Designing a nanobody against NusA

The target is the probable transcription termination protein NusA from Thermoplasma acidophilum.

Target sequence: MEMNEITVDNETMAHIAIFEKIARIELMECVENEDMILFVVGEHKMAEMFRKNKEVISQLKEKINKHILVAEVSRDLLTFVRNIFFRYGVNEIQISWKNNRTDIVVGVKPEEIGKVIGKEGKNIKLFKDAVSRYFNVNSISVKQ

Starting nanobody, numbered sequentially along its chain: QVQLVESGGGLVQPGGSLRLSCAASGFILEDYLMTWVRQAPGKGPEWIAVITAFGRKFRTDSTKGRFTISRDNAKNTLYLQMTSLKPEDTALYYCAKDSDDDDDDDYRGPGTQVTVSS

Computed backbone of the complex, before any changes:
């Protein structure tokens, strides 16, 4: 999977600089909206990050003031989706293919459904955008 | 001592191209996150592009993919390749190095002026 130059806005560039200074691991991708930011990191880099700095998430939250999510990239779609939704208590991932379209339904803890979807669906759209950079995915939705 | 010196700016016609250089001394450029920033008269600074210590590149949408950051580690030099230049790209362009210490201040160069005018 080849990654070219990624387009982000100035707010996101500033957050990338903060992430590199605090986490000091390979960053593959960064997507954000007004409420949350997702840092996609290199495969197997989460353990290294926490070994180096156990306070990384709290330090990032102090500087960025958004909900911080960090997920490892994976060559396997199921694994990547599980990595993204891990902290929401993901318990089910349904992947279906119809008419050359891949549709994903995730089951999470009931109390997290609203946060995963976000106001006007902005969070679930962010997650779909992140996965779509690596896999051909038509939709991601939350099982209710 | 950390020093950054930009060059390659100047007066160019719309549609033209320029390559800006940022010569670094006092540190190993490839070990740090490096940025290109521009500032037009009466406006705040705008980050144009970032290259991380790991070689990942990020760019602003505002330039519509016309500007590319790169580096030559053997020359300890950062570059910004600019194409299809427009009058709104007129600004002072400078490079910046992320700070090592708890001080929030980044190191920057004096900048190189880019003026796009017919």
């Amino acid at each position: 999977m080849e990654m070219n130059e990624i387009t982000v806005d100035n707010e996101t560039m500033a957050h990338i600089a903060i992430f590199e200074k605090i986490a000091r691991i390979e960053l593959m991708e960064c997507v954000e909206n007004e409420d949350m930011i997702l840092f996609v990191v290199g495969e197997h880099k989460m353990a290294e990050m926490f070994r180096k700095n156990k306070e990384v998430i709290s330090q990032l939250k102090e500087k960025i003031n958004k909900h911080i999510l960090v997920a490892e990239v994976s060559r396997d779609l199921l694994t990547f989706v599980r990595n993204i939704f891990f902290r929401y208590g993901v318990n089910e991932i349904q992947i279906s293919w119809k008419n050359n379209r891949t549709d994903i339904v995730v089951g999470v803890k009931p109390e997290e459904i609203g946060k995963v979807i976000g106001k006007e669906g902005k969070n679930i759209k962010l997650f779909k955008d992140a996965v779509s950079r690596y896999f051909n995915v038509n939709s991601i939705s939350v099982k209710q | 001592q950390v020093q950054l010196v930009e060059s390659g700016g100047g007066l160019v016609q719309p549609g033209g191209s320029l390559r800006l250089s940022c010569a670094a001394s006092g540190f190993i450029l490839e070990d740090y996150l490096m940025t290109w920033v521009r500032q037009a008269p009466g406006k705040g600074p705008e980050w144009i592009a970032v290259i991380t210590a790991f070689g990942r590149k990020f760019r602003t949408d505002s330039t519509k993919g016309r500007f590319t950051i790169s580096r030559d580690n053997a020359k300890n030099t950062l570059y910004l390749q600019m194409t299809s230049l427009k009058p709104e790209d007129t600004a002072l362009y400078y490079c910046a190095k992320d700070s090592d210490d708890d001080d929030d201040d980044d190191y920057r160069g004096p900048g190189t002026q880019v003026t796009v005018s017919s």

Nothing here is measured: every structure and every effect on binding is a computed prediction.

Design 1. Consider changing the binder's arginine 59 to asparagine. This CDR2 arginine touches target Glu5, hydrogen-bonds to Thr7 and pairs its backbone with Ile6 and Val8. Does the replacement raise, lower or preserve predicted binding? Result: It lowers it, so the starting design remains the incumbent, the best so far. Asn59 keeps the backbone pairing but loses Thr7, probably for lack of reach.

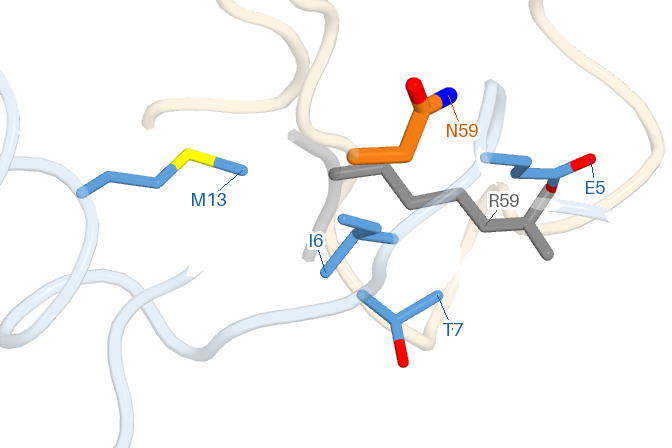
Arginine 59 to asparagine, with the old side chain gray, the new one orange, and target Glu5, Ile6, Thr7 and Met13 blue. Each close-up shows one of several predicted models, with close polar atoms joined by dashes; the description keeps to bonds found in a majority of the models.

Design 2. Take arginine 56 to isoleucine, lysine 57 to asparagine and phenylalanine 58 to methionine. Arg56 forms a salt bridge with target Glu26, Lys57 lies against Glu5, and Phe58 rests on Ile6, Val8 and Ile16. Is this variant predicted to bind more tightly than the incumbent? Result: No, less tightly. Ile56 meets target Met3 and Leu27, while Asn57 and Met58 keep the old contacts and add others. The lost salt bridge or aromatic ring may be responsible.

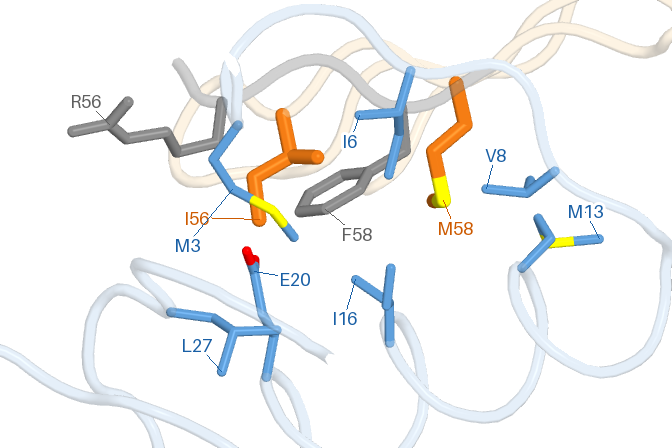
Phenylalanine 58 to methionine and arginine 56 to isoleucine, with target Met3, Ile6, Val8, Ile16 and Leu27.

Design 3. Binder Phe54 lies across target Arg24, Ile25 and Glu26, Lys57 touches Glu5, and Asp102 in CDR3 has no steady partner. How would you characterise phenylalanine 54 to glycine, lysine 57 to isoleucine and aspartate 102 to proline together? Result: Unfavourable: predicted binding suffers. Gly54 makes only a backbone hydrogen bond to target Glu26. The lost packing may outweigh the new contacts of Ile57 with target Asn4 and of Pro102 with Ile22 and Lys63.

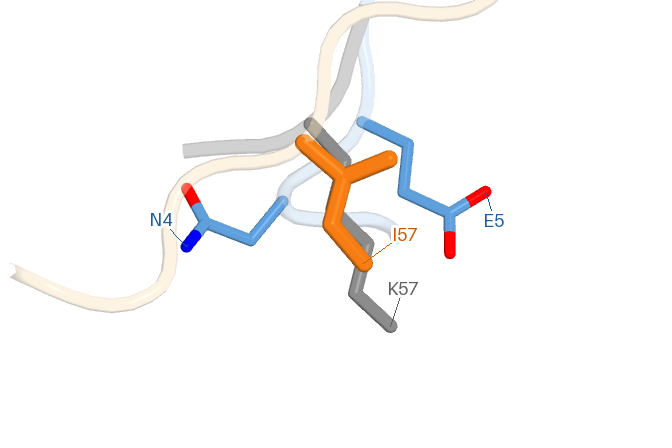
Lysine 57 to isoleucine, with target Asn4 and Glu5.

Design 4. What does arginine 59 to alanine, at the position touching target Glu5 and Thr7, do to predicted affinity? Result: It lowers it. Like asparagine, alanine keeps the backbone bonds but loses target Thr7, suggesting that the long side chain adds something beyond strand pairing.

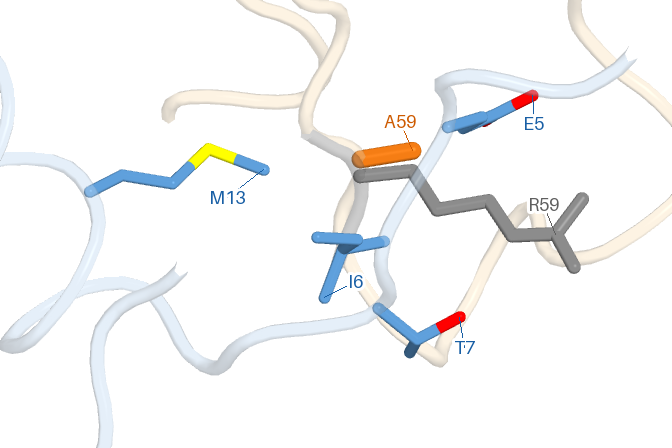
Arginine 59 to alanine, with target Glu5, Ile6 and Thr7.

Design 5. Binder Phe54 covers the target loop from Arg24 to Glu26. True or false: the phenylalanine 54 to asparagine variant would outperform the incumbent? Result: False, it is predicted to underperform. Asn54 touches only target Glu26, and a small polar group probably covers this loop less well than a ring.

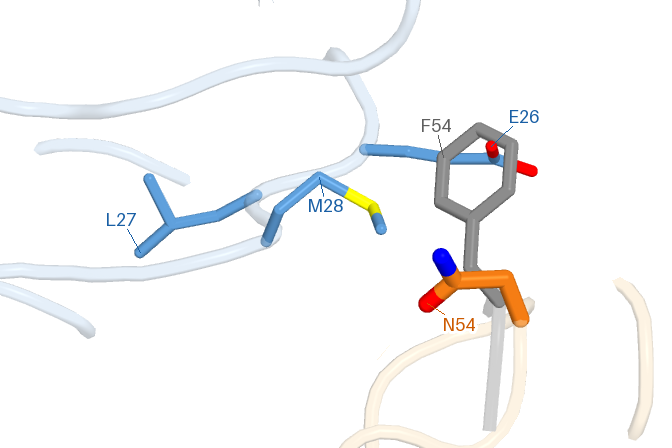
Phenylalanine 54 to asparagine, with the old binder laid onto the new pose, near target Glu26, Leu27 and Met28.

Design 6. Consider phenylalanine 54 to tryptophan, against the same three target residues. Does it raise, lower or preserve predicted binding? Result: It raises it, and this design becomes the incumbent. Trp54 keeps all three contacts and also reaches target Glu20, so its broader ring likely helps by covering more surface.

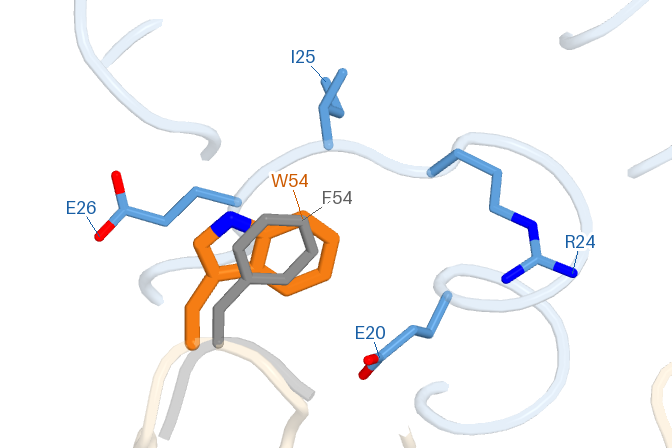
Phenylalanine 54 to tryptophan, with target Glu20, Arg24, Ile25 and Glu26.

Design 7. Take alanine 53 to lysine, lysine 57 to proline and phenylalanine 58 to tyrosine. The backbones of Ala53 and Lys57 bond to target Glu20 and Ile6 respectively, and Phe58 sits on the hydrophobic patch around Ile16. Is tighter binding expected? Result: No, far weaker, and the binder cannot be placed reliably. Proline removes a backbone hydrogen-bond donor and tyrosine may bury a hydroxyl, but no contacts confirm either explanation.

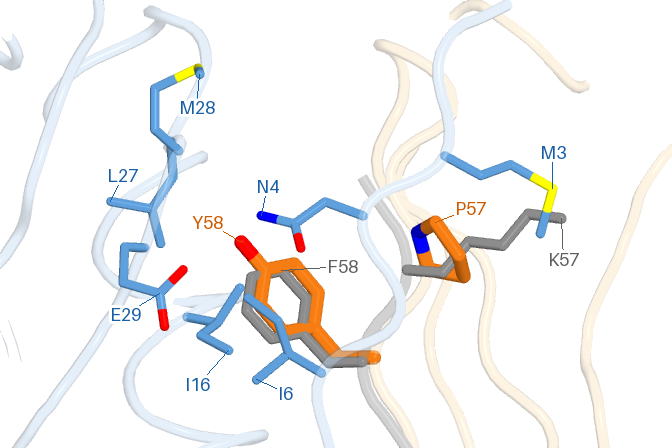
Phenylalanine 58 to tyrosine and lysine 57 to proline, with target Asn4, Ile6, Ile16 and Leu27.

Design 8. Binder Lys57 pairs with target Ile6, Ser99 grazes Lys21, and Asp105 makes no lasting contact. How would you characterise lysine 57 to proline, serine 99 to glycine and aspartate 105 to alanine? Result: Neutral: predicted binding is about the same, and the incumbent stays. Pro57 rests on target Asn4 and Glu5 without the Ile6 bond, and binder Arg59 loses Thr7. New bonds from binder Arg56 to target Glu26 and Leu27 may compensate.

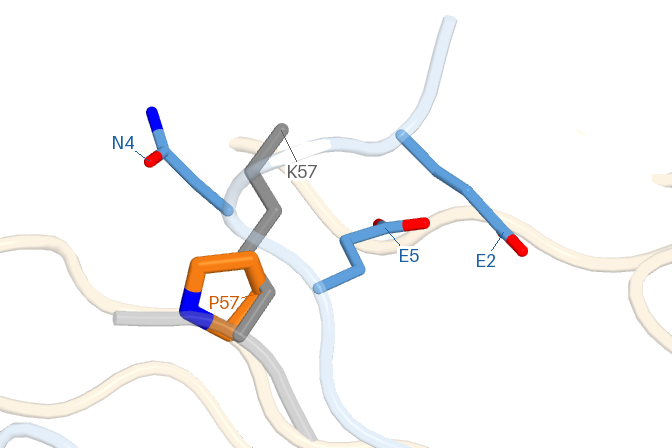
Lysine 57 to proline, with target Glu2, Asn4 and Glu5.

Design 9. Binder Trp54 covers the target's Arg24 loop, Lys57 meets Glu5, and Phe58 occupies the hydrophobic patch. What do tryptophan 54 to lysine, lysine 57 to phenylalanine and phenylalanine 58 to tryptophan do to predicted affinity? Result: They lower it sharply. Tryptophan may be too bulky at 58, but without a trustworthy model of the complex the cause stays open.

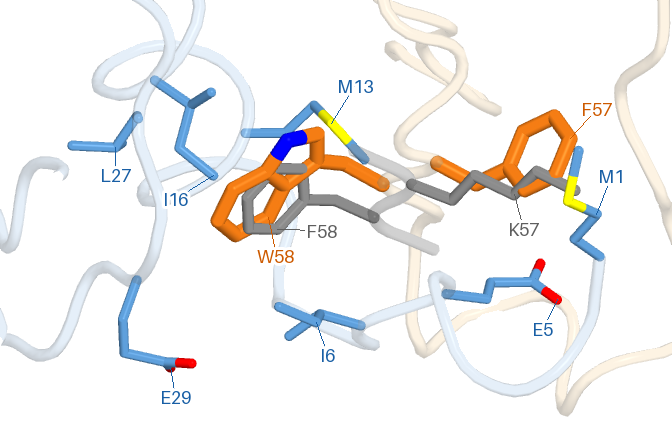
Phenylalanine 58 to tryptophan and lysine 57 to phenylalanine, with target Glu5, Ile6, Met13 and Ile16.

Design 10. Binder Trp54 touches target Glu20, Arg24, Ile25 and Glu26. True or false: the tryptophan 54 to glycine variant would outperform the incumbent? Result: False, it is expected to underperform. Gly54 loses all four contacts and only brushes target Met3, which suggests that the ring's packing is useful here.

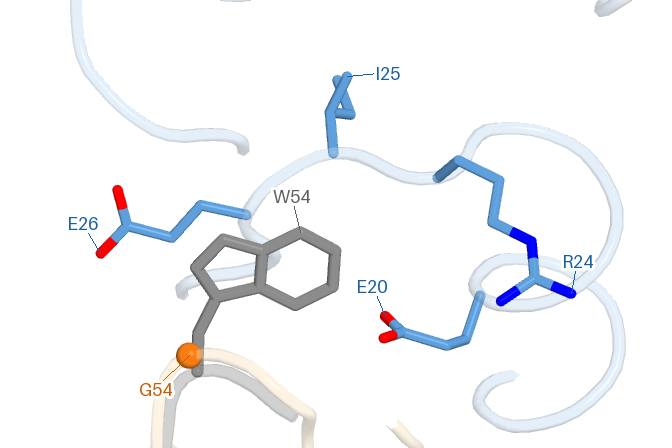
Tryptophan 54 to glycine, with target Glu20, Arg24, Ile25 and Glu26.

Design 11. Consider tryptophan 54 to threonine, arginine 56 to threonine and aspartate 98 to asparagine. In the incumbent these touch the target's Arg24 loop, Met28 and Lys21 respectively. Is predicted binding raised, lowered or preserved? Result: Raised, and all three pass into the new incumbent. Thr54 touches only target Glu26, but Thr56 and Asn98 hydrogen-bond to the target backbone at Leu27 and Ala17. Binder Phe58 also gains target Leu27, and Ser99 bonds to Lys21. These gains may outweigh the lost ring, though no single replacement can be credited.

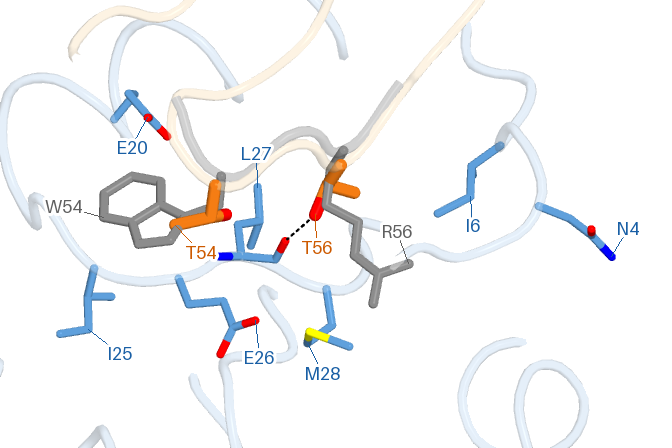
Tryptophan 54 to threonine and arginine 56 to threonine, with target Glu26, Leu27 and Met28.

Design 12. Take alanine 53 to arginine, phenylalanine 58 to leucine and arginine 59 to histidine. The old residues meet target Glu20, the hydrophobic patch and the stretch from Glu5 to Val8 respectively. Is this variant predicted to bind more tightly than the incumbent? Result: No, far less tightly. No dependable arrangement emerges, perhaps because two neighbouring anchors change at once.

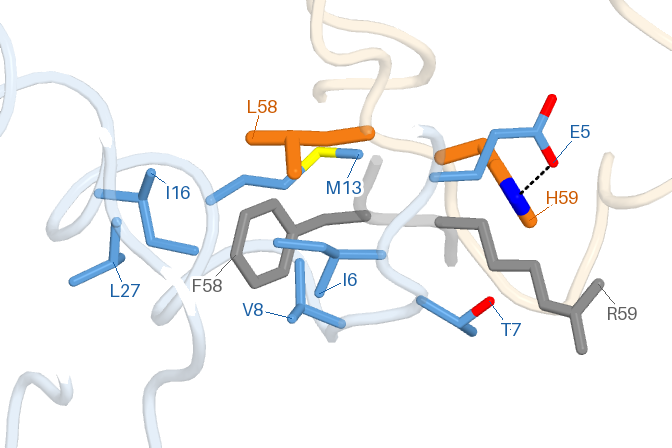
Arginine 59 to histidine and phenylalanine 58 to leucine, with target Glu5, Ile6, Thr7, Val8 and Ile16.

Design 13. Binder Lys57 touches target Glu5, Phe58 fills the hydrophobic patch, and Asp106 forms a salt bridge with Lys21. How would you characterise lysine 57 to arginine, phenylalanine 58 to methionine and aspartate 106 to glycine? Result: Unfavourable: predicted binding suffers greatly. Losing both the ring and the salt bridge is a plausible cause, but the modelled complex is too uncertain to tell.

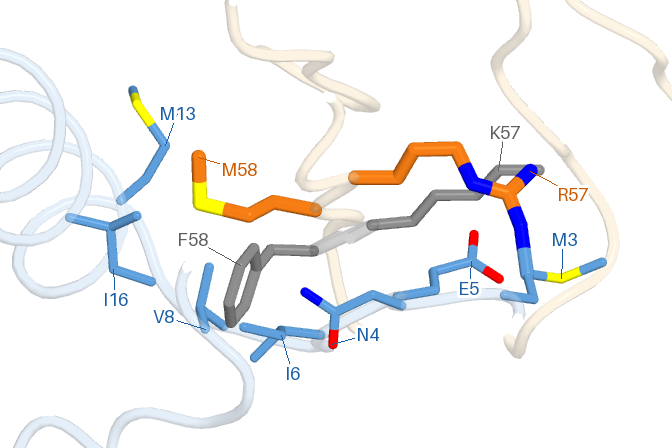
Phenylalanine 58 to methionine and lysine 57 to arginine, with target Glu5, Ile6, Val8 and Ile16.

Design 14. Binder Lys57 lies against target Glu5 and pairs with Ile6. What does lysine 57 to isoleucine alone do to predicted affinity? Result: It lowers it. Ile57 keeps both contacts, so they do not explain the drop. Indirect losses may matter, including the salt bridge from binder Asp102 to target Lys63.

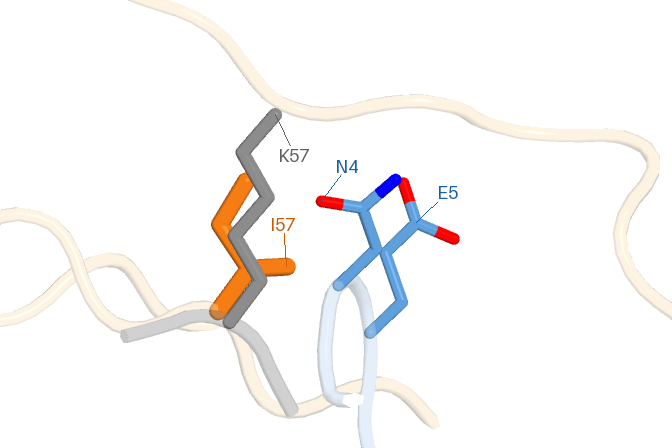
Lysine 57 to isoleucine, with target Asn4 and Glu5.

Design 15. Binder Leu33, in CDR1, leans on the target helix at Ile16, Ala17 and Glu20. True or false: the leucine 33 to threonine variant would outperform the incumbent? Result: False, it is predicted to fall far behind. Thr33 hydrogen-bonds to target Glu20 but loses Ile16 and Ala17, and binder Trp47 loses its contacts with Asn10, Met13 and Ala14. Leucine's hydrophobic bulk probably helps seat the helix.

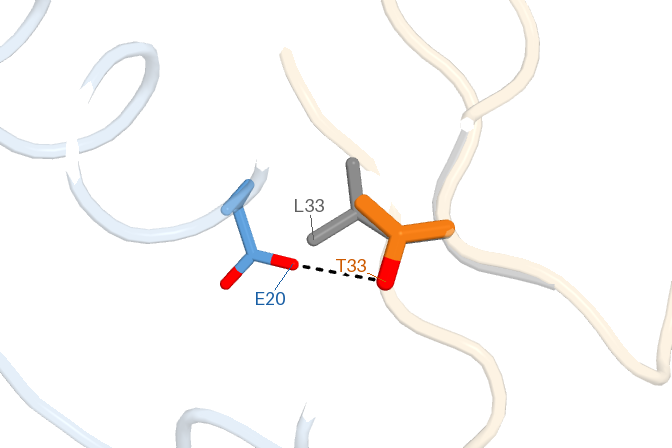
Leucine 33 to threonine, with the old binder laid onto the new pose, near target Glu20.

Design 16. Consider alanine 53 to histidine, where the alanine offers only a backbone hydrogen bond to target Glu20. Does it raise, lower or preserve predicted binding? Result: It raises it, giving a new incumbent. His53 keeps that bond, adds another to target Glu20 and nestles against Glu20, Arg24 and Ile25. Its polar ring seems to recover surface that Trp54 once covered.

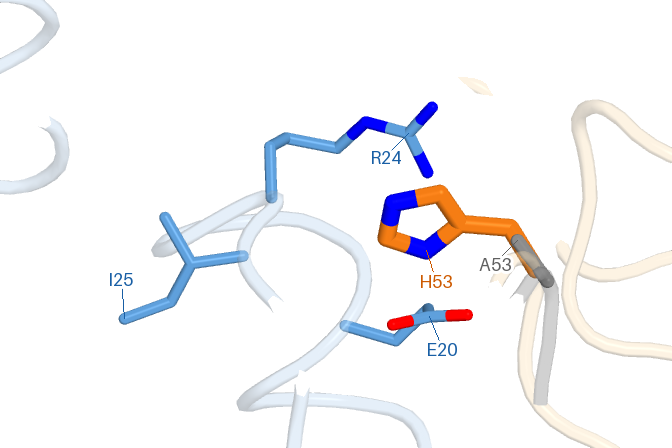
Alanine 53 to histidine, with target Glu20, Arg24 and Ile25.

Design 17. Binder Thr56 bonds to the backbone of target Leu27 and touches Met28. Is the threonine 56 to arginine variant predicted to bind more tightly than the incumbent? Result: No, about as tightly, so threonine stays. Arg56 keeps target Met28 and bonds to the Met3 backbone instead, apparently an even trade.

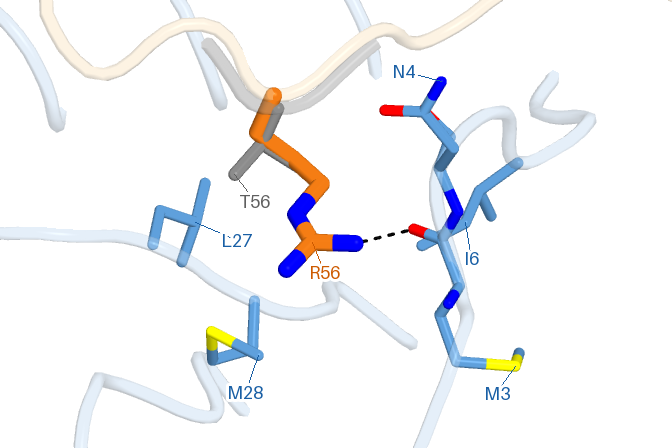
Threonine 56 to arginine, with target Met3, Leu27 and Met28.

Design 18. How would you characterise threonine 56 to asparagine, at the same contact with target Leu27 and Met28? Result: Neutral: predicted binding is essentially unaltered, and the incumbent stands. Asn56 loses target Met28, but its amide preserves the Leu27 hydrogen bond, which may be enough.

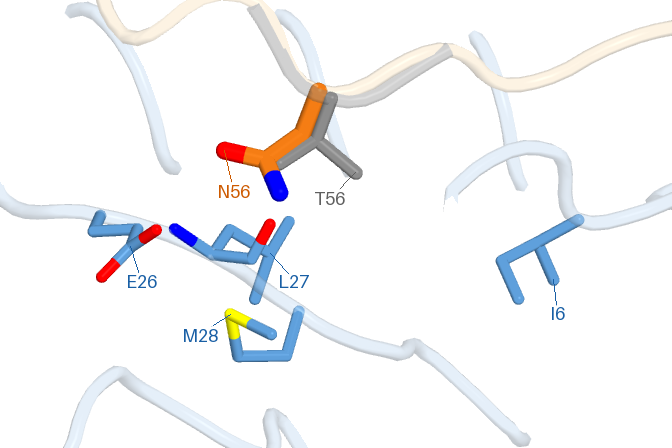
Threonine 56 to asparagine, with target Glu26, Leu27 and Met28.

Design 19. Binder Thr54 touches only target Glu26. What does threonine 54 to tyrosine do to predicted affinity? Result: Nothing meaningful, so threonine is kept. Tyr54 adds target Ile25 and a hydrogen bond to Lys45, but binder His53 loses Ile25 and its backbone bond to Glu20. The two rings may compete for one surface.

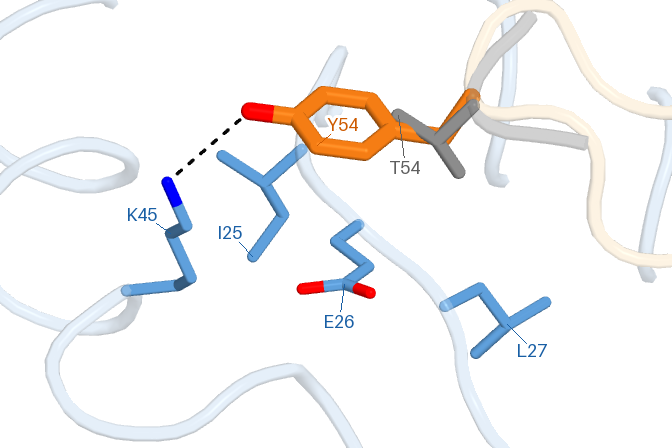
Threonine 54 to tyrosine, with target Ile25, Glu26 and Lys45.

The best overall is design 16, which is predicted to bind far better than the start. It carries alanine 53 to histidine, phenylalanine 54 to threonine, arginine 56 to threonine and aspartate 98 to asparagine.

Final sequence: QVQLVESGGGLVQPGGSLRLSCAASGFILEDYLMTWVRQAPGKGPEWIAVITHTGTKFRTDSTKGRFTISRDNAKNTLYLQMTSLKPEDTALYYCAKNSDDDDDDDYRGPGTQVTVSS

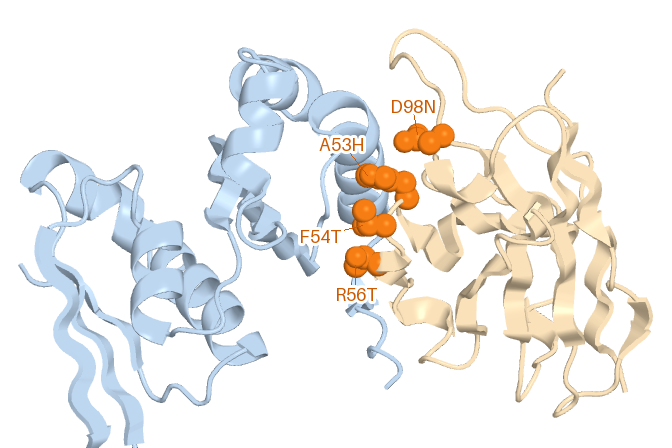
The final complex, with the target pale blue, the binder pale orange and side chains that differ from the start as orange spheres.

The predictions favour a binder whose CDR2 backbone pairs with the target strand at Ile6 and Val8, with a long arginine at 59 reaching Thr7. They also favour hydrophobic side chains against the target helix: binder Leu33, Trp47 (never varied) and Phe58. Every design replacing Phe58 fares worse, although each carries other replacements too.

The surface around target Glu20, Arg24 and Ile25 appears to want one ring, here binder His53, and a second at 54 adds nothing. Position 56 accepts threonine, asparagine or arginine, each hydrogen-bonding to the target backbone. In CDR3, polar Asn98 and Ser99 engage target Ala17 and Lys21, though their separate contributions are untested. The predictions argue against a small polar residue at 33, a short side chain at 59, isoleucine at 57, and removing the ring at 54 without compensating contacts.